The binder covers a surface made of an exposed β-strand and neighboring helices, rich in aromatic and other nonpolar side chains. This surface belongs to the target, a GIY-YIG nuclease family protein from Fulvivirga sedimenti (the sequence may be one domain of it).

Target sequence: MTGFFHVYILKCYDGIYYVGRTNDLYRRIKKHNNGEVEYTQSRRPVRMIYYCSFENQFLAIQFEKYLKSGSGRAFMKRHLI

Starting design, an 86-residue minibinder: MLDRLKAALRAELASRDNGQGIEAIKMRQEEDEDGEPYLSIIVLFRPDEDGVRRSKASGVLISVIDAMDEAEVDELARRLAEYLLS

This is the structural model for those sequences.
Amino acid sequence: MTGFFHVYILKCYDGIYYVGRTNDLYRRIKKHNNGEVEYTQSRRPVRMIYYCSFENQFLAIQFEKYLKSGSGRAFMKRHLI
Amino acid sequence: MLDRLKAALRAELASRDNGQGIEAIKMRQEEDEDGEPYLSIIVLFRPDEDGVRRSKASGVLISVIDAMDEAEVDELARRLAEYLLS
């Protein structure tokens, strides 16, 4: 019921930003810091600095894709981080 | 009807923002993977006390908005605002 879908941004210890999507922010952030996500394993600790919630999974997927695009990265730098 | 929705939604968000700290409201037309246009709505909130930023977002197909009359658009604006600030 409750199916909120989230797009989130982590700041890794080396200063790199990671964009991800999940339906459970708490569980997903713990997986990152437990070393269970390959991309961020060597960049721990990570800290969530932003999230956006959607009631529709399609919209969350589109926003994630946008933030990973060139124009989305500009939007992210201007407004989200 | 799109312009009516945008104006009504901004008005509803303004009337319901009782110190919740709306920093910005971003609305733009986007296209889905099939090329169908939709209105993207993102409410940006001011950072919390730990500096974490959050948003709440929704979207409505332009074809759906165009099929509505004025009363339906006004009701949609109220429902969207209720969700976006919940």

The binder's third strand pairs with the target's strand through backbone hydrogen bonds, while its first two strands reach the target's helices. All structures and binding outcomes here come from computation, not measurement. Each mutant is made from, and compared with, the running best binder, initially the starting design.

## Mutant 1

Problem: What does S to Y at position 55 do to the strength of the complex?

Solution: It is predicted to weaken it greatly. Binder S55, on the third strand, lies against target Y50 and C52, hydrogen-bonds to Y50, and pairs backbones with Y51 and S53. With tyrosine, no reliable bound arrangement emerges, suggesting that the ring cannot fit here.

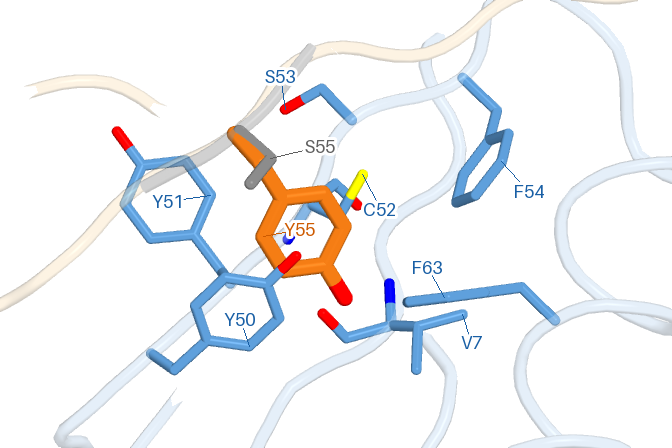
S to Y at position 55, overlaid on the earlier design's pose near target Y50, C52 and F63, with the old side chain gray, the new one orange and target residues blue. These views use one predicted model apiece and draw its polar contacts as dashes; the text counts only contacts that most of the models share.

## Mutant 2

Problem: Does I to N at position 42 undermine what the running best already does well?

Solution: No, predicted binding keeps pace. Binder I42, on the second strand, rests against target F63, whereas polar asparagine only grazes target Y50, C52 and F63. This nonpolar contact seems dispensable.

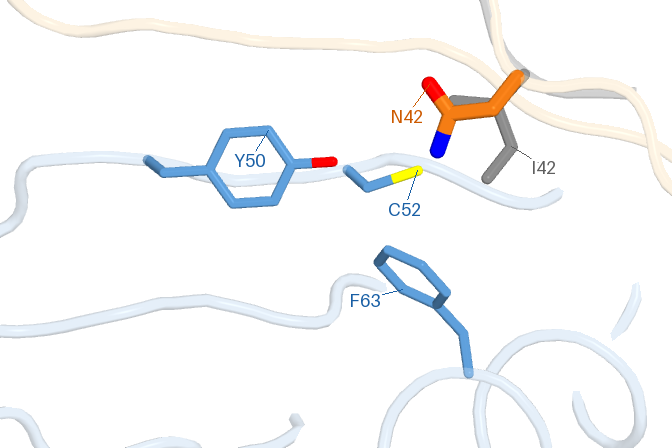
I to N at position 42, with target Y50, C52 and F63.

## Mutant 3

Problem: What's the binding verdict on Q to P at position 29?

Solution: Indifferent: no real change is predicted. Neither residue makes lasting contact with the target. Proline often disrupts strands, but this spot on the binder's first strand appears to tolerate it.

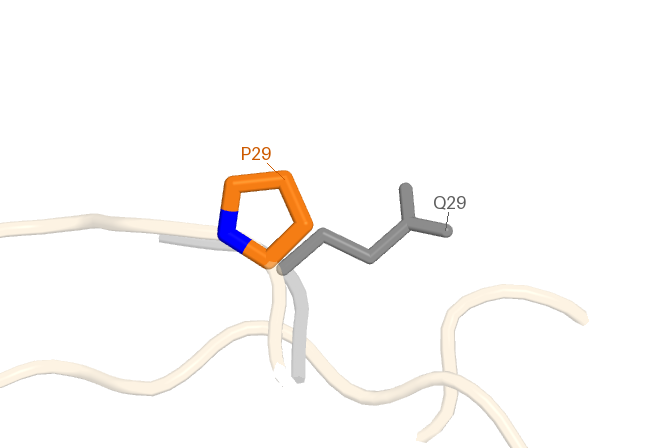
Q to P at position 29, with no target residue close enough to draw.

## Mutant 4

Problem: What does D to S at position 69 do to the strength of the complex?

Solution: Nothing notable, by prediction. This binder loop position has no steady partner on the target before or after, which probably explains why losing its charge matters little.

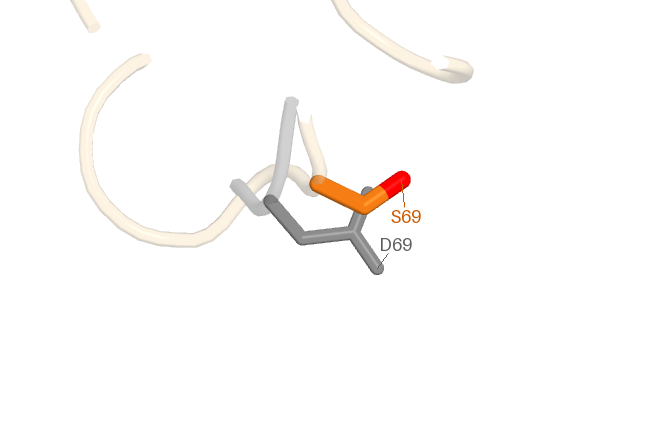
D to S at position 69, with no target residue within drawing range.

## Mutant 5

Problem: Does K to F at position 26 undermine the running best's hold on the target?

Solution: No, it builds on it, with a large predicted gain. Binder K26, on the first strand, leans on target H79; phenylalanine keeps that contact and adds target F75. An uncharged ring plausibly suits these aromatic helix residues better than a flexible, charged chain. Although binder Y83 loses touch with target F4, this mutant becomes the running best.

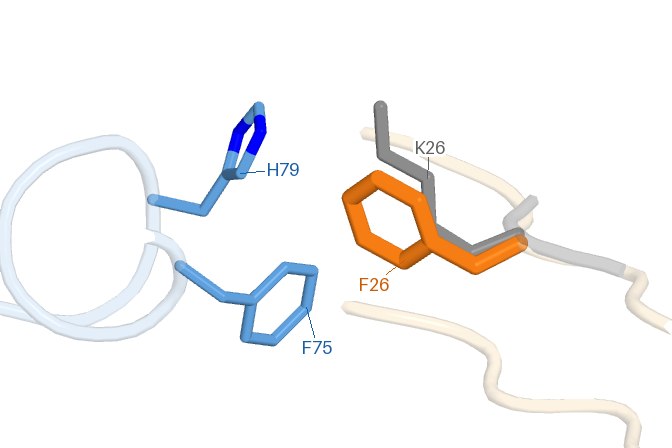
K to F at position 26, with target F75 and H79.

## Mutant 6

Problem: What's the binding verdict on R to N at position 53?

Solution: Unfavorable: much weaker predicted binding. Binder R53, on the third strand, pairs backbones with target I49 and Y51 and lies against L80. Asparagine keeps the pairing and meets target Y50, but trades the packing against L80 for a hydrogen bond to its backbone. The long nonpolar stem of arginine may be what is missed.

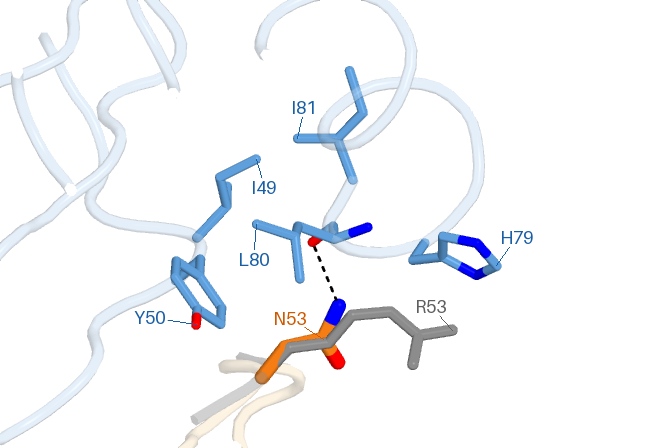
R to N at position 53, with target I49, Y50 and L80.

## Mutant 7

Problem: What does A to N at position 57 do to the strength of the complex?

Solution: It weakens the modelled complex. At this third-strand position, both residues pair backbones with target S53 and touch target F54, so the contacts do not explain the loss. A larger, polar group may sit poorly beside that ring.

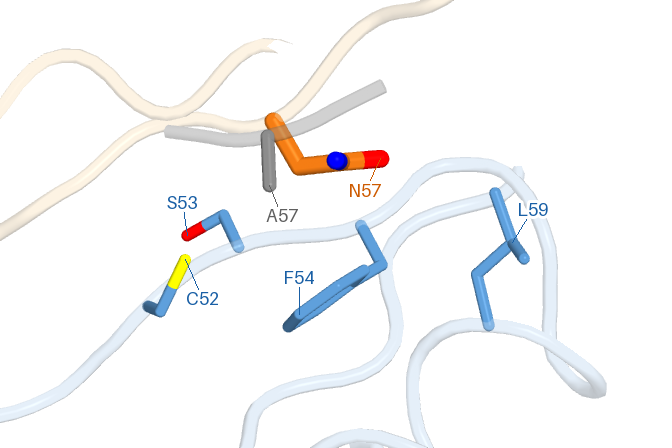
A to N at position 57, with target S53, F54 and L59.

## Mutant 8

Problem: Does K to E at position 56 undermine what the running best does well?

Solution: No, it is predicted to keep pace. Binder K56, on the third strand, hydrogen-bonds to target T2, while glutamate merely brushes the target's N-terminus, C52 and S53. Neither that bond nor the positive charge seems essential.

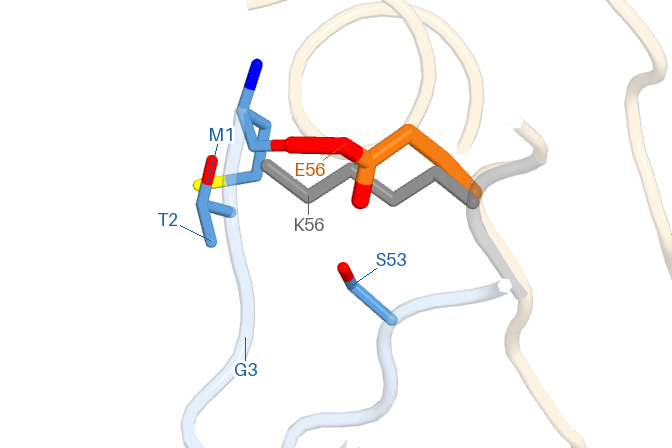
K to E at position 56, with target M1, T2, G3 and S53.

## Mutant 9

Problem: What's the binding verdict on S to H at position 55?

Solution: Unfavorable: predicted binding falls sharply. Serine nestles against target Y50 and C52, but with histidine the binder cannot be placed with confidence. Histidine can form hydrogen bonds too, so bulk is the likely trouble, as with tyrosine.

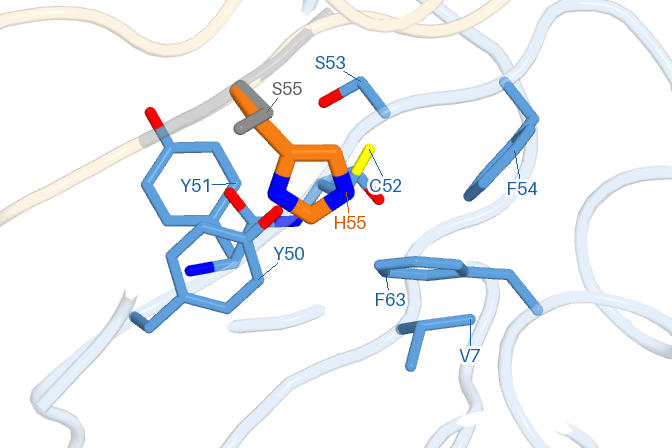
S to H at position 55, overlaid on the earlier design's pose near target Y50, C52 and F63.

## Mutant 10

Problem: What does A to E at position 57 do to the strength of the complex?

Solution: It is expected to weaken it. Glutamate keeps alanine's contacts with target S53 and F54, but others shift. Binder I42 reaches target C52, and binder K56 and Y83 reach target F4; binder D32 leaves target F58, and Y83 loses its hydrogen bond to the backbone of target E55. Together with the asparagine result, this suggests that position 57 suits a small, nonpolar residue.

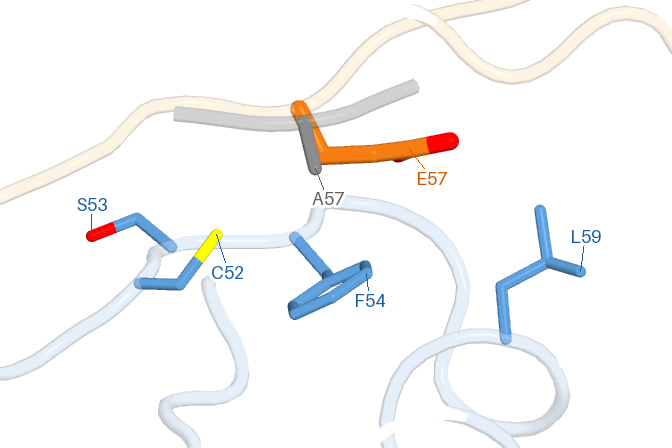
A to E at position 57, with target S53, F54 and L59.

## Mutant 11

Problem: Do F to L at position 26 and S to A at position 55 undermine the running best?

Solution: Yes, severely, by prediction. No dependable pose remains to compare with binder F26 against target F75 and H79, or binder S55 against target Y50 and C52. Leucine lacks the aromatic ring and alanine the hydrogen-bonding hydroxyl; either loss, or both, could be responsible.

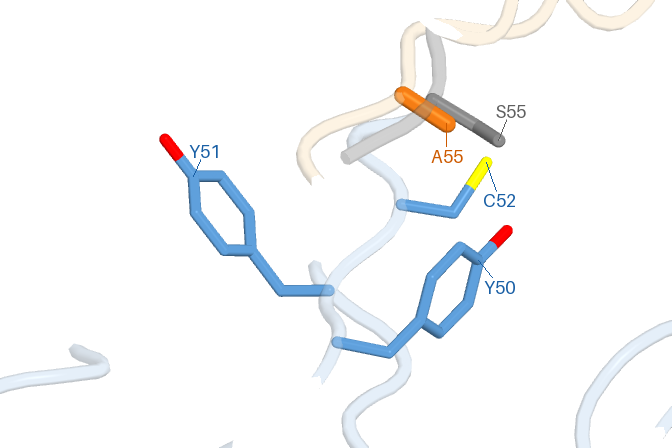
S to A at position 55, with target Y50, Y51 and C52.

## Mutant 12

Problem: What's the binding verdict on V to F at position 52 with R to P at position 54?

Solution: Unfavorable: far weaker computed binding, with no trustworthy pose. Beforehand, binder V52 skims target M48, I49 and Y50, and binder R54 rests on target Y51. Proline could distort the pairing strand and phenylalanine could crowd it, but their effects cannot be separated.

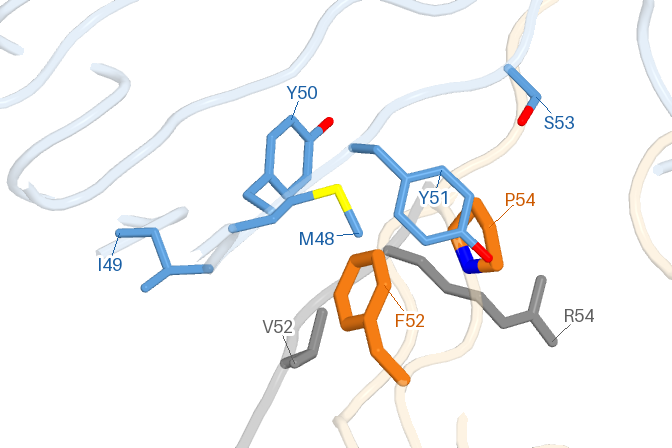
V to F at position 52 and R to P at position 54, overlaid on the earlier design's pose near target M48, I49, Y50 and Y51.

## Mutant 13

Problem: What do L to M at position 44 and R to K at position 53 do to the strength of the complex?

Solution: Nothing notable is predicted. Binder L44, on the second strand, presses on target L80, which methionine only grazes. Lysine keeps arginine's backbone pairing and its packing against L80, adding contact with target Y50 and a hydrogen bond to the backbone of target H79. Binder K56 and Y83 also reach target F4. Set beside asparagine, lysine supports a need for length at position 53, though it is not tested alone.

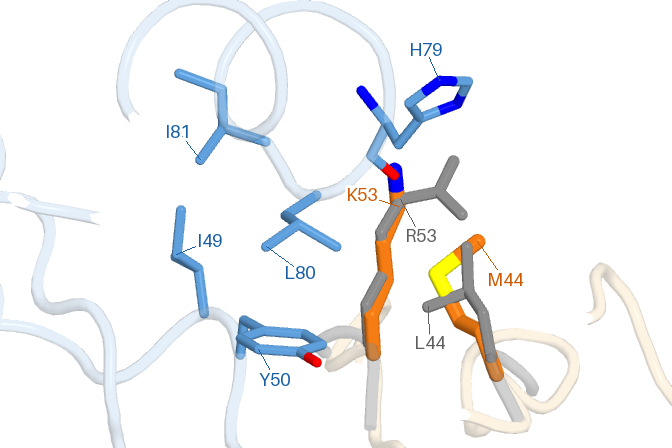
L to M at position 44 and R to K at position 53, with target Y50, H79 and L80.

## Mutant 14

Problem: Does K to T at position 56 undermine the running best's hold on the target?

Solution: No, modelled binding stays about level. Threonine gives up the hydrogen bond to target T2 and makes only glancing contact with target C52 and S53. As with glutamate, that bond appears expendable.

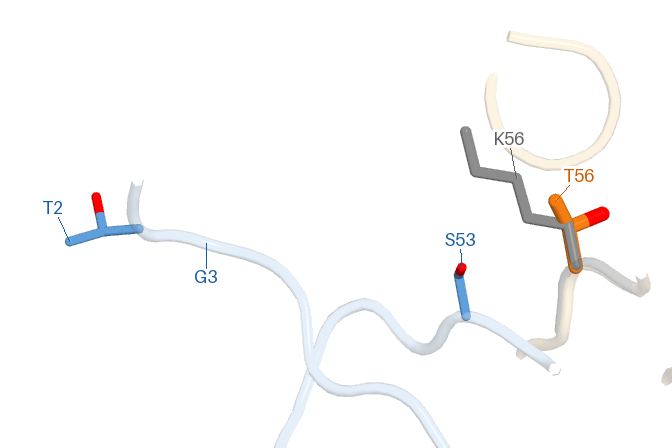
K to T at position 56, with target T2, G3 and S53.

## Mutant 15

Problem: What's the binding verdict on E to K at position 33 with R to A at position 54?

Solution: Unfavorable: a large predicted loss. In the running best, loop residue E33 touches target F58 and binder R54 lies against target Y51; the mutant's placement is uncertain. Reversing the loop residue's charge, removing the long side chain from Y51, or both may be the cause.

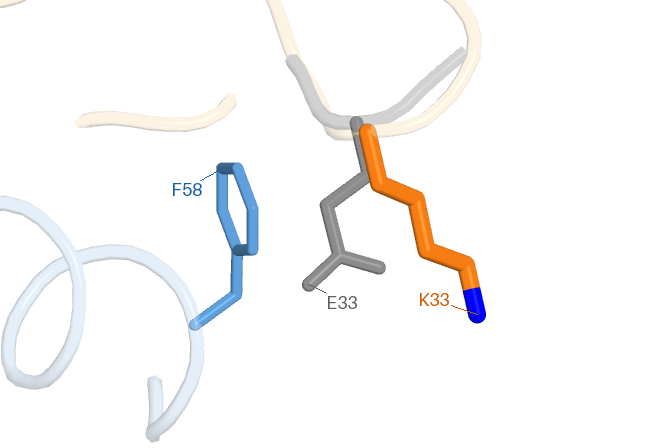
E to K at position 33, overlaid on the earlier design's pose near target F58.

## Mutant 16

Problem: What does E to Q at position 33 do to the strength of the complex?

Solution: Nothing notable in the prediction. The similarly shaped glutamine stays against target F58, and binder Y83 regains target F4. A negative charge seems unnecessary here, although this does not show that a positive one is harmless.

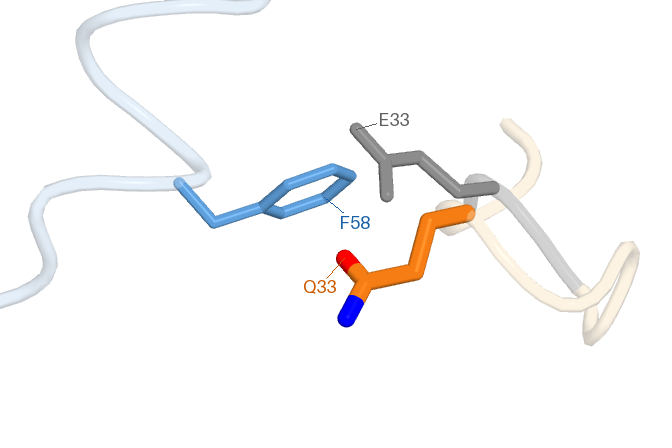
E to Q at position 33, with target F58.

## Mutant 17

Problem: Do V to I at position 52 and L to H at position 84 undermine the running best?

Solution: No, they build on it, strengthening predicted binding. Where valine only skims the target strand, the slightly larger isoleucine settles against target M48 and Y51. Position 84, in the binder's fourth helix, has no lasting target contact either way. Better nonpolar packing at position 52 is a plausible explanation, but neither substitution is tested alone.

Elsewhere, binder R28 recovers the starting design's hydrogen bond to target Y66, binder L44 meets target Y50, and binder K56 meets target F4, while binder Y83 loses its bond to the backbone of target E55. Both substitutions join F26 in the new running best.

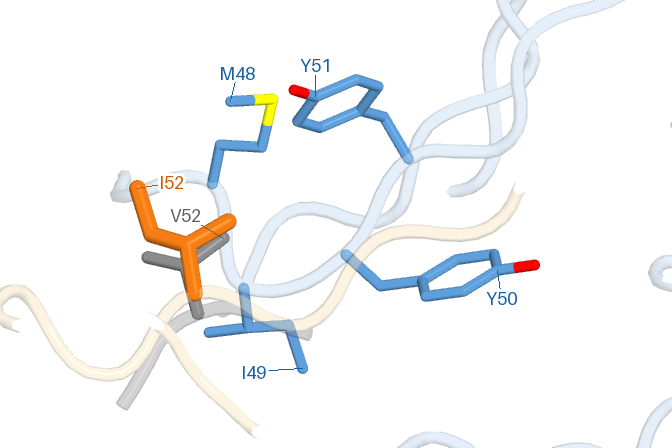
V to I at position 52, with target M48, I49, Y50 and Y51.

## Mutant 18

Problem: What's the binding verdict on F to R at position 26 with E to P at position 33?

Solution: Unfavorable: much weaker binding is expected. Arginine keeps target F75 but loses H79, while proline still touches target F58, now joined by binder Y38. Binder R28 loses its bond to target Y66, and binder L44 leaves target Y50. A penalty for charge at position 26 would fit the earlier comparison with lysine, but a stiffened loop may contribute.

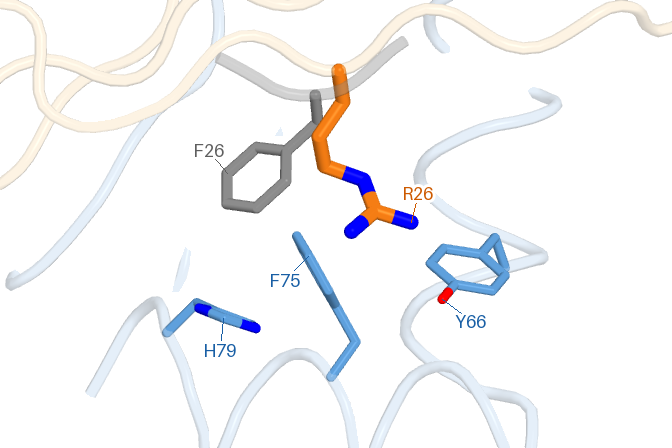
F to R at position 26, with target Y66, F75 and H79.

## Mutant 19

Problem: What do E to V at position 33 and S to A at position 55 do to the strength of the complex?

Solution: They greatly weaken the computed complex. Alanine keeps serine's packing and backbone pairing but lacks its hydrogen bond to target Y50. Valine scarcely reaches target F58, and binder R28 loses its bond to target Y66. Both mutants carrying A55 fare badly, which points to the hydroxyl, although each has a second substitution.

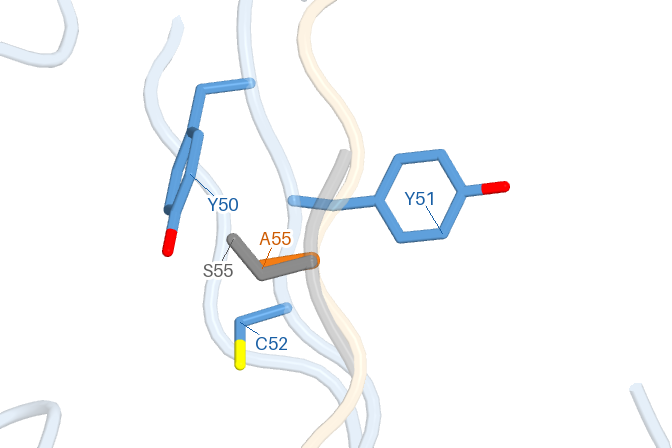
S to A at position 55, with target Y50, Y51 and C52.

## What the target wants

The overall best is mutant 17, which carries K to F at position 26, V to I at position 52 and L to H at position 84. Its interface is modelled with confidence, and its predicted binding is far better than the starting design's.

Final sequence: MLDRLKAALRAELASRDNGQGIEAIFMRQEEDEDGEPYLSIIVLFRPDEDGIRRSKASGVLISVIDAMDEAEVDELARRLAEYHLS

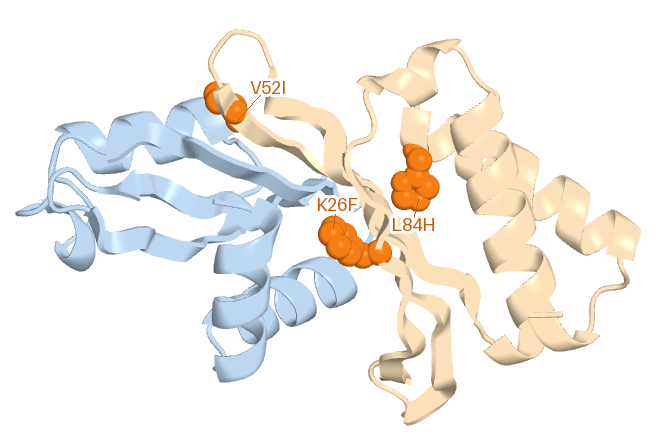
The whole final complex, with the target pale blue, the binder pale orange and the side chains that differ from the start as orange spheres.

The predictions favor a binder strand whose positions 53, 55 and 57 pair with the backbone of target I49, Y51 and S53. They favor a long arginine or lysine at 53 to reach target L80, a compact serine at 55 to hydrogen-bond with target Y50, and a small alanine at 57 beside target F54. Isoleucine at 52 and arginine at 54, both against target Y51, also look useful, though the evidence comes from paired substitutions.

Beyond that strand, the clearest preference is phenylalanine at binder position 26, against target F75 and H79. Binder positions 29, 42, 56 and 69 tolerate the substitutions tried, and 33 accepts glutamine. The predictions argue against rings at 55, the shorter asparagine at 53 and larger polar residues at 57, as well as positive charge at 26 and, less certainly, alanine at 55 or proline or alanine at 54.